The starting design is a helical minibinder of 85 residues that sits against CpxR, a response regulator of a copper-sensing two-component system in Gammaproteobacteria. All structures and binding effects described here are computed rather than measured, and may be mistaken.

Target sequence: MRRSHWSEQQQSSDNGSPTLEVDALSLNPGRQEASFDGQTLELTGTEFTLLYLLAQHLGQVVSREHLSQEVLGKRLTPFDRAIDMHISNLRRKLPERKDGHPWFKTLRGRGYLMVSAS

Starting binder sequence: SQEEKLAKYTEGDFIEARRKLELYKKYGDEDDLIDVIDKMINFISDKDEKKILKITSEKEFIKFMEYLIKKDYKKFKKVKAKLNQ

Backbone model:
Amino acid sequence: MRRSHWSEQQQSSDNGSPTLEVDALSLNPGRQEASFDGQTLELTGTEFTLLYLLAQHLGQVVSREHLSQEVLGKRLTPFDRAIDMHISNLRRKLPERKDGHPWFKTLRGRGYLMVSAS
Amino acid sequence: SQEEKLAKYTEGDFIEARRKLELYKKYGDEDDLIDVIDKMINFISDKDEKKILKITSEKEFIKFMEYLIKKDYKKFKKVKAKLNQ
């Protein structure tokens, strides 16, 4: 089932999730494909979903609860480091940004954000 | 492979991973635990990573991290010894 056409806030993608661009990273949800500087990255489906969700909220903190629910399909339990493990794996697979910024920041007690370009 | 990951590591990386884990044990700062995870993902095996994903107890997690740091440090030393021959 398509999740529908909830209104996208960016370039008004009417029929689905838009392709997102951050630095040299391109995320195409229709193909489930991530590329950096034109070269395809070998991400798992979980890693792509995680990366895309953070990019959708570029510069904004996404809670671990939100990430766990949307990316892993489960409620966050009292002690659960799965999201942190997936972020770490994703960080390892991503090339260094051209602007020199880290891809992600961990906000104590809150969650993760993808660092915006400056 | 884990051997390829370990070849890129230094003694200082293991010292720092251990230090962050001890800080987490003492103060409970989530940032230190996340730092440990970030360090360890770069040297643990895929098998051990899968085990970590199933742990839901803080006590078990810490004990497993301590075990892995020790075990993989021994493997690290063996890998480095091979590279120097």
């Amino acid at each position: 089932m398509r999740r529908s056409h909830w209104s996208e806030q960016q370039q008004s993608s009417d029929n689905g999730s838009p392709t997102l661009e951050v630095d040299a990273l391109s995320l195409n949800p229709g193909r489930q494909e991530a590329s950096f500087d034109g070269q395809t990255l070998e991400l798992t489906g979980t890693e792509f979903t995680l990366l895309y969700l953070l990019a959708q909220h570029l510069g904004q903190v996404v809670s671990r609860e939100h990430l766990s629910q949307e990316v892993l399909g489960k409620r966050l339990t009292p002690f659960d480091r799965a999201i942190d493990m997936h972020i770490s794996n994703l960080r390892r697979k991503l090339p260094e940004r051209k602007d020199g910024h880290p891809w992600f920041k961990t906000l104590r007690g809150r969650g993760y954000l993808m660092v915006s370009a400056s | 492979s884990q051997e390829e990951k370990l070849a890129k590591y230094t003694e200082g990386d293991f010292i720092e991973a251990r230090r962050k884990l001890e800080l987490y044990k003492k103060y409970g700062d989530e940032d230190d635990l996340i730092d440990v995870i970030d360090k360890m993902i770069n040297f643990i095996s895929d098998k051990d990573e899968k085990k970590i994903l199933k742990i839901t107890s803080e006590k078990e997690f810490i004990k497993f991290m301590e075990y892995l740091i020790k075990k993989d440090y021994k493997k690290f030393k063996k890998v480095k010894a091979k590279l120097n021959q």

The binder's third helix supplies much of the interface. Its Leu33, Ile37 and Ile41 lie along target Phe79, Arg81 and the helix bearing Met85, while Ile34 meets target Thr106. Binder acids pair with target arginines: Glu30 with Arg64 and Arg81, Asp29 and Asp31 with Arg108, and Asp38 with Arg91. The binder's fourth helix faces the surface around target Met85, and its fifth rests against target Phe79.

Each step alters the best design so far, called the template, and is judged against it. Substituted positions always belong to the binder.

## Step 1: Glu30→Trp

Glu30→Trp is predicted to make the binder hold its target far less well. Glu30, in the third helix, forms salt bridges with target Arg64 and Arg81. With tryptophan, the binder cannot be placed reliably, so its new contacts are unknown. A bulky neutral ring is probably a poor replacement for an acid between arginines. Glu30 stays.

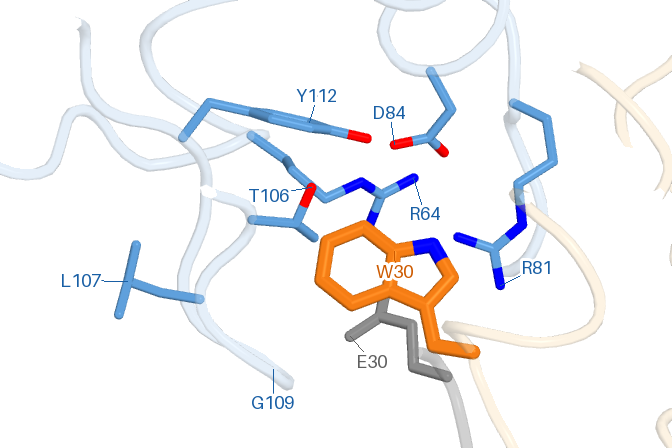
Glu30→Trp, with the old side chain gray, the new one orange, and target residues, including Arg64, Arg81 and Asp84, blue. Each close-up shows one of several predicted models, with close polar atoms joined by dashes; only those that persist from model to model count as bonds in the text.

## Step 2: Glu49→Phe

For the Glu49→Phe variant, predicted binding improves greatly. Glu49, in the fourth helix, offers a hydrogen bond to target Asn89, whereas phenylalanine lies across target Met85, His86 and Asn89. Covering this patch with a broad nonpolar ring appears to be worth more than the hydrogen bond. The variant becomes the template.

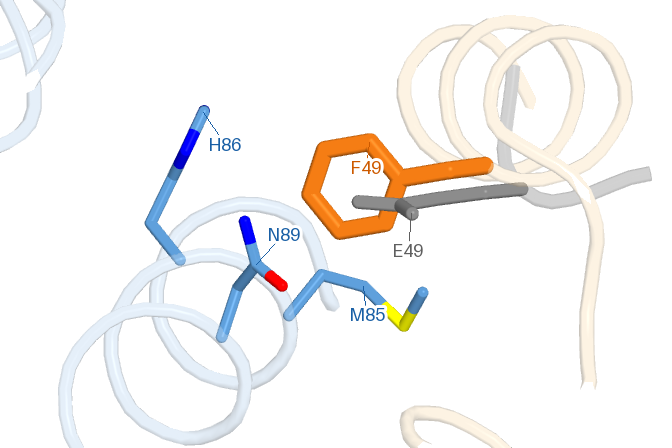
Glu49→Phe beside target Met85, His86 and Asn89.

## Step 3: Lys5→Arg

Following Lys5→Arg, the modelled complex is about as stable as before. Lys5, in the first helix, puts a positive charge near target Arg92. Arginine adds packing against that residue but keeps the like charge, which may offset any benefit. The template retains lysine.

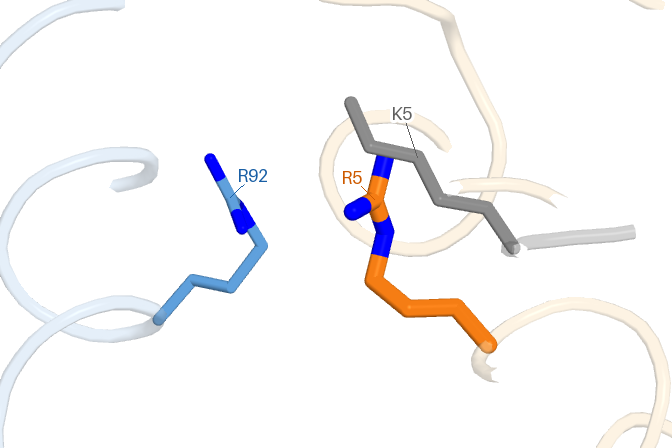
Lys5→Arg near target Arg92.

## Step 4: Phe49→His and Ile55→Phe

Binding after Phe49→His and Ile55→Phe is predicted to be much weaker. Histidine keeps the contact with target Met85 but gives up His86 and Asn89. Binder position 55, in a loop, only grazes target Phe79 with either side chain. The smaller, more polar ring at 49 is a plausible cause, although the substitutions are not separated here. Neither is kept.

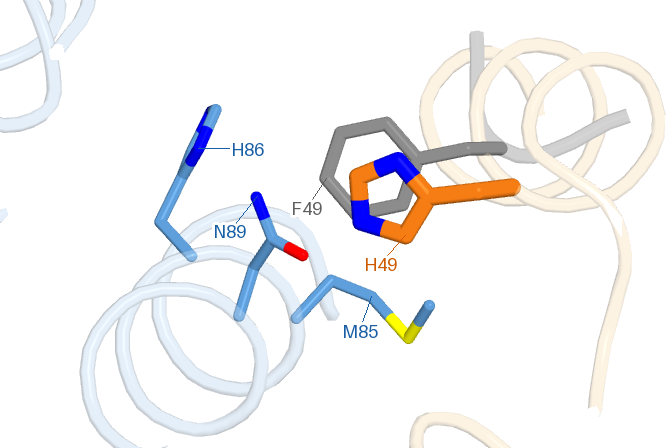
Phe49→His with target Met85, His86 and Asn89.

## Step 5: Leu33→Tyr and Phe49→Thr

With Leu33→Tyr and Phe49→Thr, computed affinity is greatly diminished relative to the template. Leu33 rests against target Phe79 and Arg81, but tyrosine keeps only Arg81. Of the target patch that Phe49 covers, threonine keeps only Met85.

The binder also shifts. Its Glu30 trades the salt bridge to target Arg81 for a hydrogen bond to the backbone of target Phe79, its Ile37 leaves Arg81, and its Lys20 approaches the like charge of target Arg108. This step cannot divide the cost between the substitutions, and both are discarded.

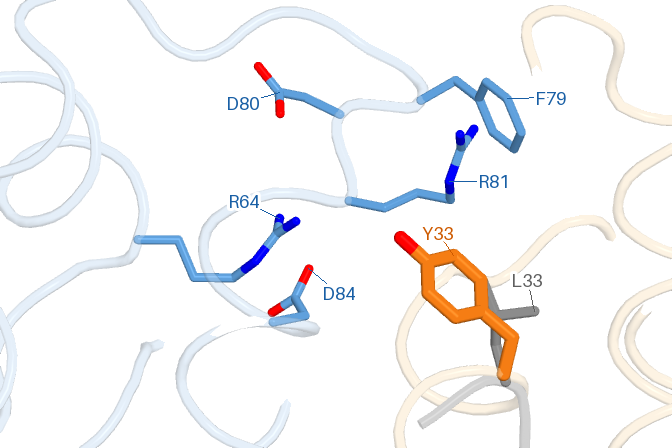
Leu33→Tyr among target Arg64, Phe79, Asp80, Arg81 and Asp84.

## Step 6: Ile41→Gly

When Ile41→Gly is put into the binder, predicted affinity falls steeply. Ile41 presses against target Ser88 and Asn89, while glycine scarcely reaches target Ser88 and Arg92. A new hydrogen bond from the backbone of binder Ile37 to Ser88 does not compensate. Removing the side chain probably leaves a gap, and glycine may also loosen the third helix. Ile41 stays.

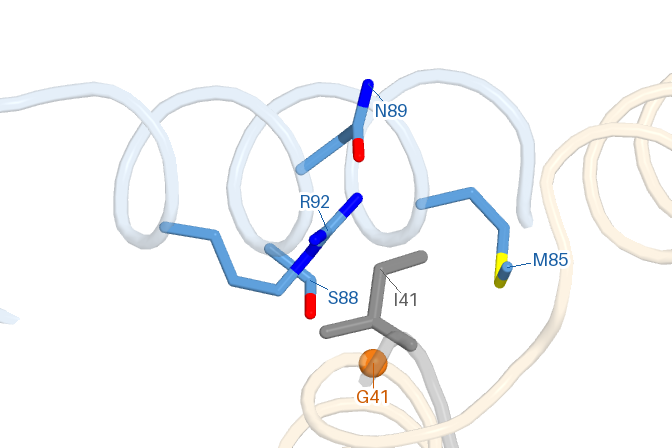
Ile41→Gly opposite target Met85, Ser88, Asn89 and Arg92.

## Step 7: Phe61→Gln

Phe61→Gln is expected to make the design bind far worse. Phe61, in the fifth helix, lies against target Phe79 and Arg81, and the glutamine variant yields no dependable arrangement of the complex. An aromatic ring suits both another ring and the flat face of an arginine, a role that a flexible polar amide presumably cannot fill. Phe61 is retained.

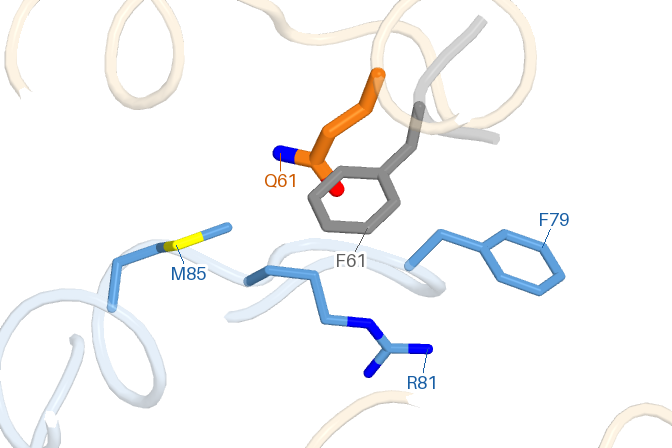
Phe61→Gln with target Phe79, Arg81 and Met85.

## Step 8: Ile34→Leu and Leu53→Val

For the variant carrying Ile34→Leu and Leu53→Val, modelled binding improves. In the template, Ile34 only brushes target Arg64, Asp84, Thr106 and Tyr112, whereas leucine settles against Asp84. In the fourth helix, Leu53 contacts target Ala82, Met85 and His86, and the shorter valine keeps Met85. The reshaped side chains may fit more comfortably, but neither can be credited alone. Both enter the template.

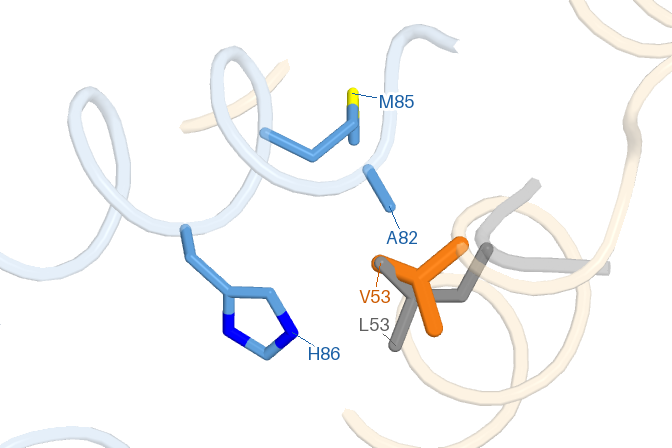
Leu53→Val beside target Ala82, Met85 and His86.

## Step 9: Asp31→Gln

Following Asp31→Gln, the complex is predicted to be about equally stable. Asp31 lies against target Arg108 and forms a salt bridge with it, while glutamine makes no lasting target contact. Meanwhile, binder Leu34 gains contact with target Thr106. The salt bridge seems dispensable, perhaps because binder Asp29 can also pair with Arg108. The template keeps Asp31.

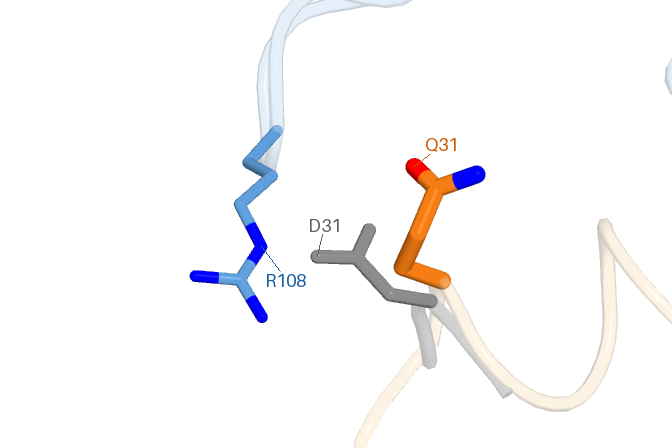
Asp31→Gln near target Arg108.

## Step 10: Ile52→Ala

Computed binding after Ile52→Ala is about the same. At this position in the fourth helix, isoleucine and alanine both contact target Met85, which suggests that the extra bulk contributes little. The template is unchanged.

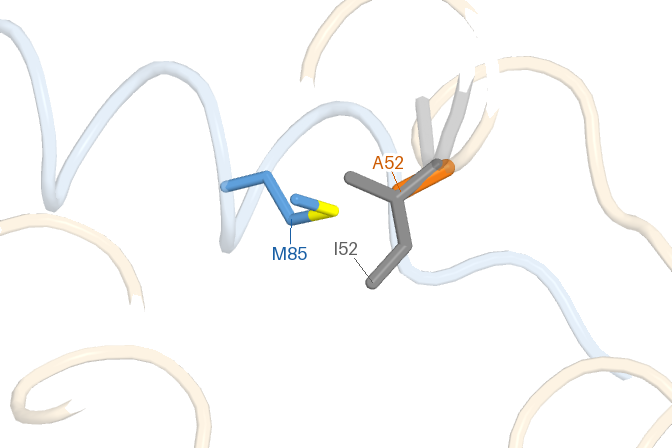
Ile52→Ala beside target Met85.

## Step 11: Val53→Ala

Val53→Ala leaves predicted affinity far below that of the template. Valine sits against target Met85, but alanine loses that contact and only skims target Ala82. Unlike its neighbour at 52, this position apparently needs more than a methyl group to reach the methionine, as both leucine and valine do. Val53 stays.

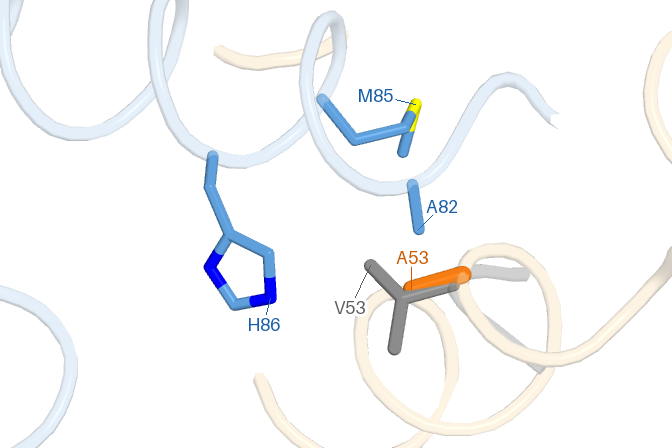
Val53→Ala with target Ala82, Met85 and His86.

## Step 12: Glu58→Lys

When Glu58→Lys is introduced, modelled affinity drops sharply. Glu58, in the fifth helix, leans on target Phe79, whereas lysine finds no consistent partner. The binder moves, and its Glu30 loses the salt bridge to target Arg64. Reversing a charge near an arginine-rich surface may be what disturbs the fit. The substitution is dropped.

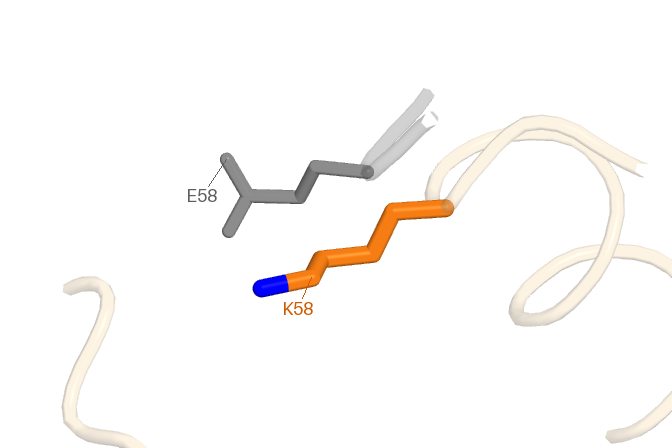
Glu58→Lys, with the old binder overlaid on the new pose and no target residue near enough to be drawn.

## Step 13: Glu30→Tyr

Glu30→Tyr is predicted to make the binder much poorer at holding CpxR. Tyrosine rests on target Arg81 but cannot reproduce the glutamate's salt bridges to target Arg64 and Arg81. The binder changes position, its Ile37 parting from target Arg81 and its Ile41 from target Arg92. Together with the tryptophan result, this suggests that the site needs negative charge, tolerates bulk poorly, or both. Glu30 is kept.

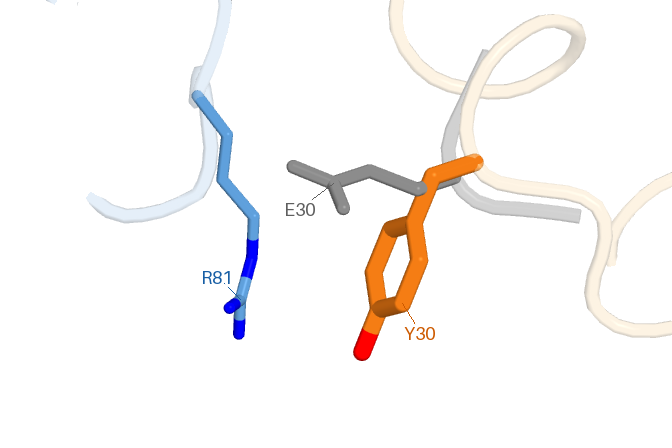
Glu30→Tyr beside target Arg81, with the old binder overlaid on the new pose.

## Step 14: Phe49→Thr

For the Phe49→Thr variant, predicted binding deteriorates severely. The ring's coverage of target Met85, His86 and Asn89 shrinks to a glancing touch on Asn89, and binder Ile37 comes away from target Arg81 and Asp84. Threonine is thus costly even without the Leu33→Tyr of step 5, supporting the inference that this patch favors a large nonpolar side chain. Phe49 stays.

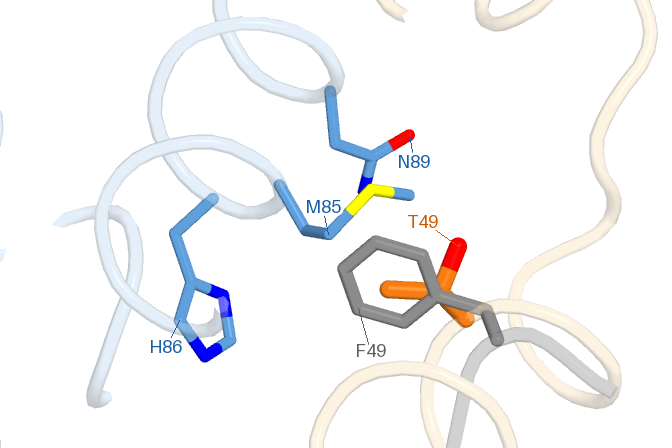
Phe49→Thr opposite target Met85, His86 and Asn89.

## Step 15: Ile44→Arg

Following Ile44→Arg, the modelled complex is much less stable. Ile44, in a loop, hardly meets target Met85, while arginine packs against it, so the contacts alone do not explain the loss. Possibly a positive charge is unwelcome beside the nonpolar methionine, or isoleucine supports the binder's own fold. The template retains Ile44.

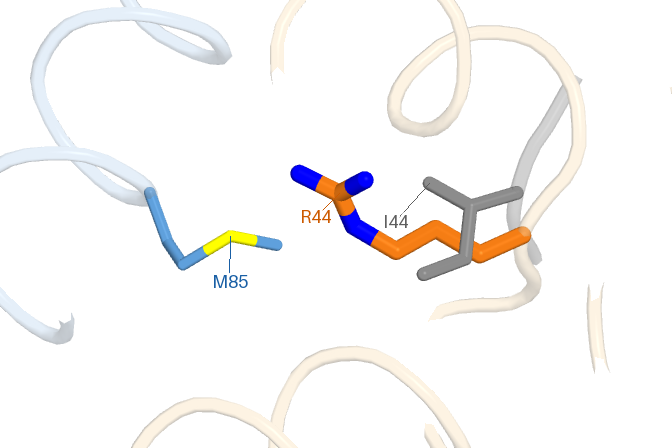
Ile44→Arg near target Met85.

## Step 16: Tyr9→Val

Binding after Tyr9→Val is predicted to be stronger. Neither side chain at this loop position makes a persistent contact with the target, so the interface offers no explanation. An indirect effect on the binder's shape is possible. Val9 joins the template.

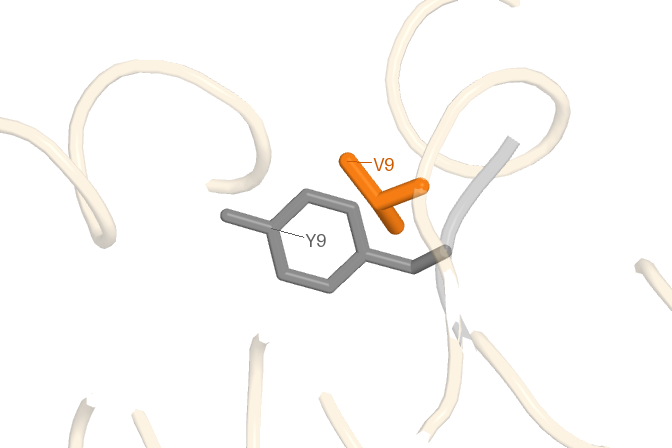
Tyr9→Val, with no target residue close enough to be drawn.

## Step 17: Asp38→Ile and Ser57→Asn

With Asp38→Ile and Ser57→Asn, computed affinity is greatly reduced from that of the template. Asp38 forms a hydrogen bond to target Ser88 and a salt bridge with target Arg91, and isoleucine only grazes these residues. Binder position 57, in a loop, stays in marginal contact with target Phe79.

Elsewhere, binder Leu34 gains target Thr106, but binder Glu30 and Val53 lose target Arg64 and Ala82, respectively. Removal of the acid is the likelier cause, though it is not tested alone. Neither substitution is kept.

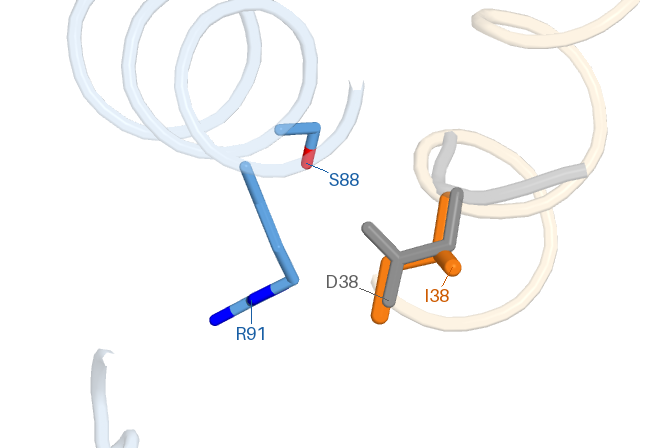
Asp38→Ile beside target Ser88 and Arg91.

## What CpxR asks of a binder

The best design overall carries Tyr9→Val, Ile34→Leu, Glu49→Phe and Leu53→Val. It is predicted to bind far better than the starting design, and its interface is modelled with confidence.

Final binder sequence: SQEEKLAKVTEGDFIEARRKLELYKKYGDEDDLLDVIDKMINFISDKDFKKIVKITSEKEFIKFMEYLIKKDYKKFKKVKAKLNQ

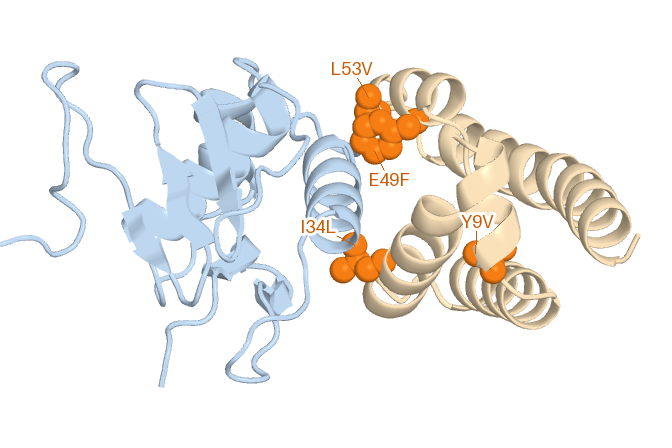
The whole final complex, with the target pale blue, the binder pale orange, and side chains that differ from the start as orange spheres.

The predictions favor nonpolar cover over the target helix that bears Met85. On the binder, this means phenylalanine at 49, an aliphatic side chain larger than alanine at 53, and isoleucine at 41, with Ile37 packing alongside. Leu34 and Val53 are favored as a pair. Against the target loop containing Phe79 and Arg81, the models favor keeping binder Phe61, accompanied by Leu33 and Glu58.

Around this core, the predictions favor acids facing the target's arginines. The clearest case is binder Glu30 with target Arg64 and Arg81, followed less certainly by binder Asp38 with target Ser88 and Arg91. Binder positions 5, 31 and 52 tolerate the substitutions tried, and valine is preferred to tyrosine at 9 for reasons the contacts do not reveal.

The changes to avoid, according to these models, are aromatic residues at 30, small or polar residues at 49, stripping back the side chain at 41 or 53, glutamine at 61, and positive charge at 44 or 58.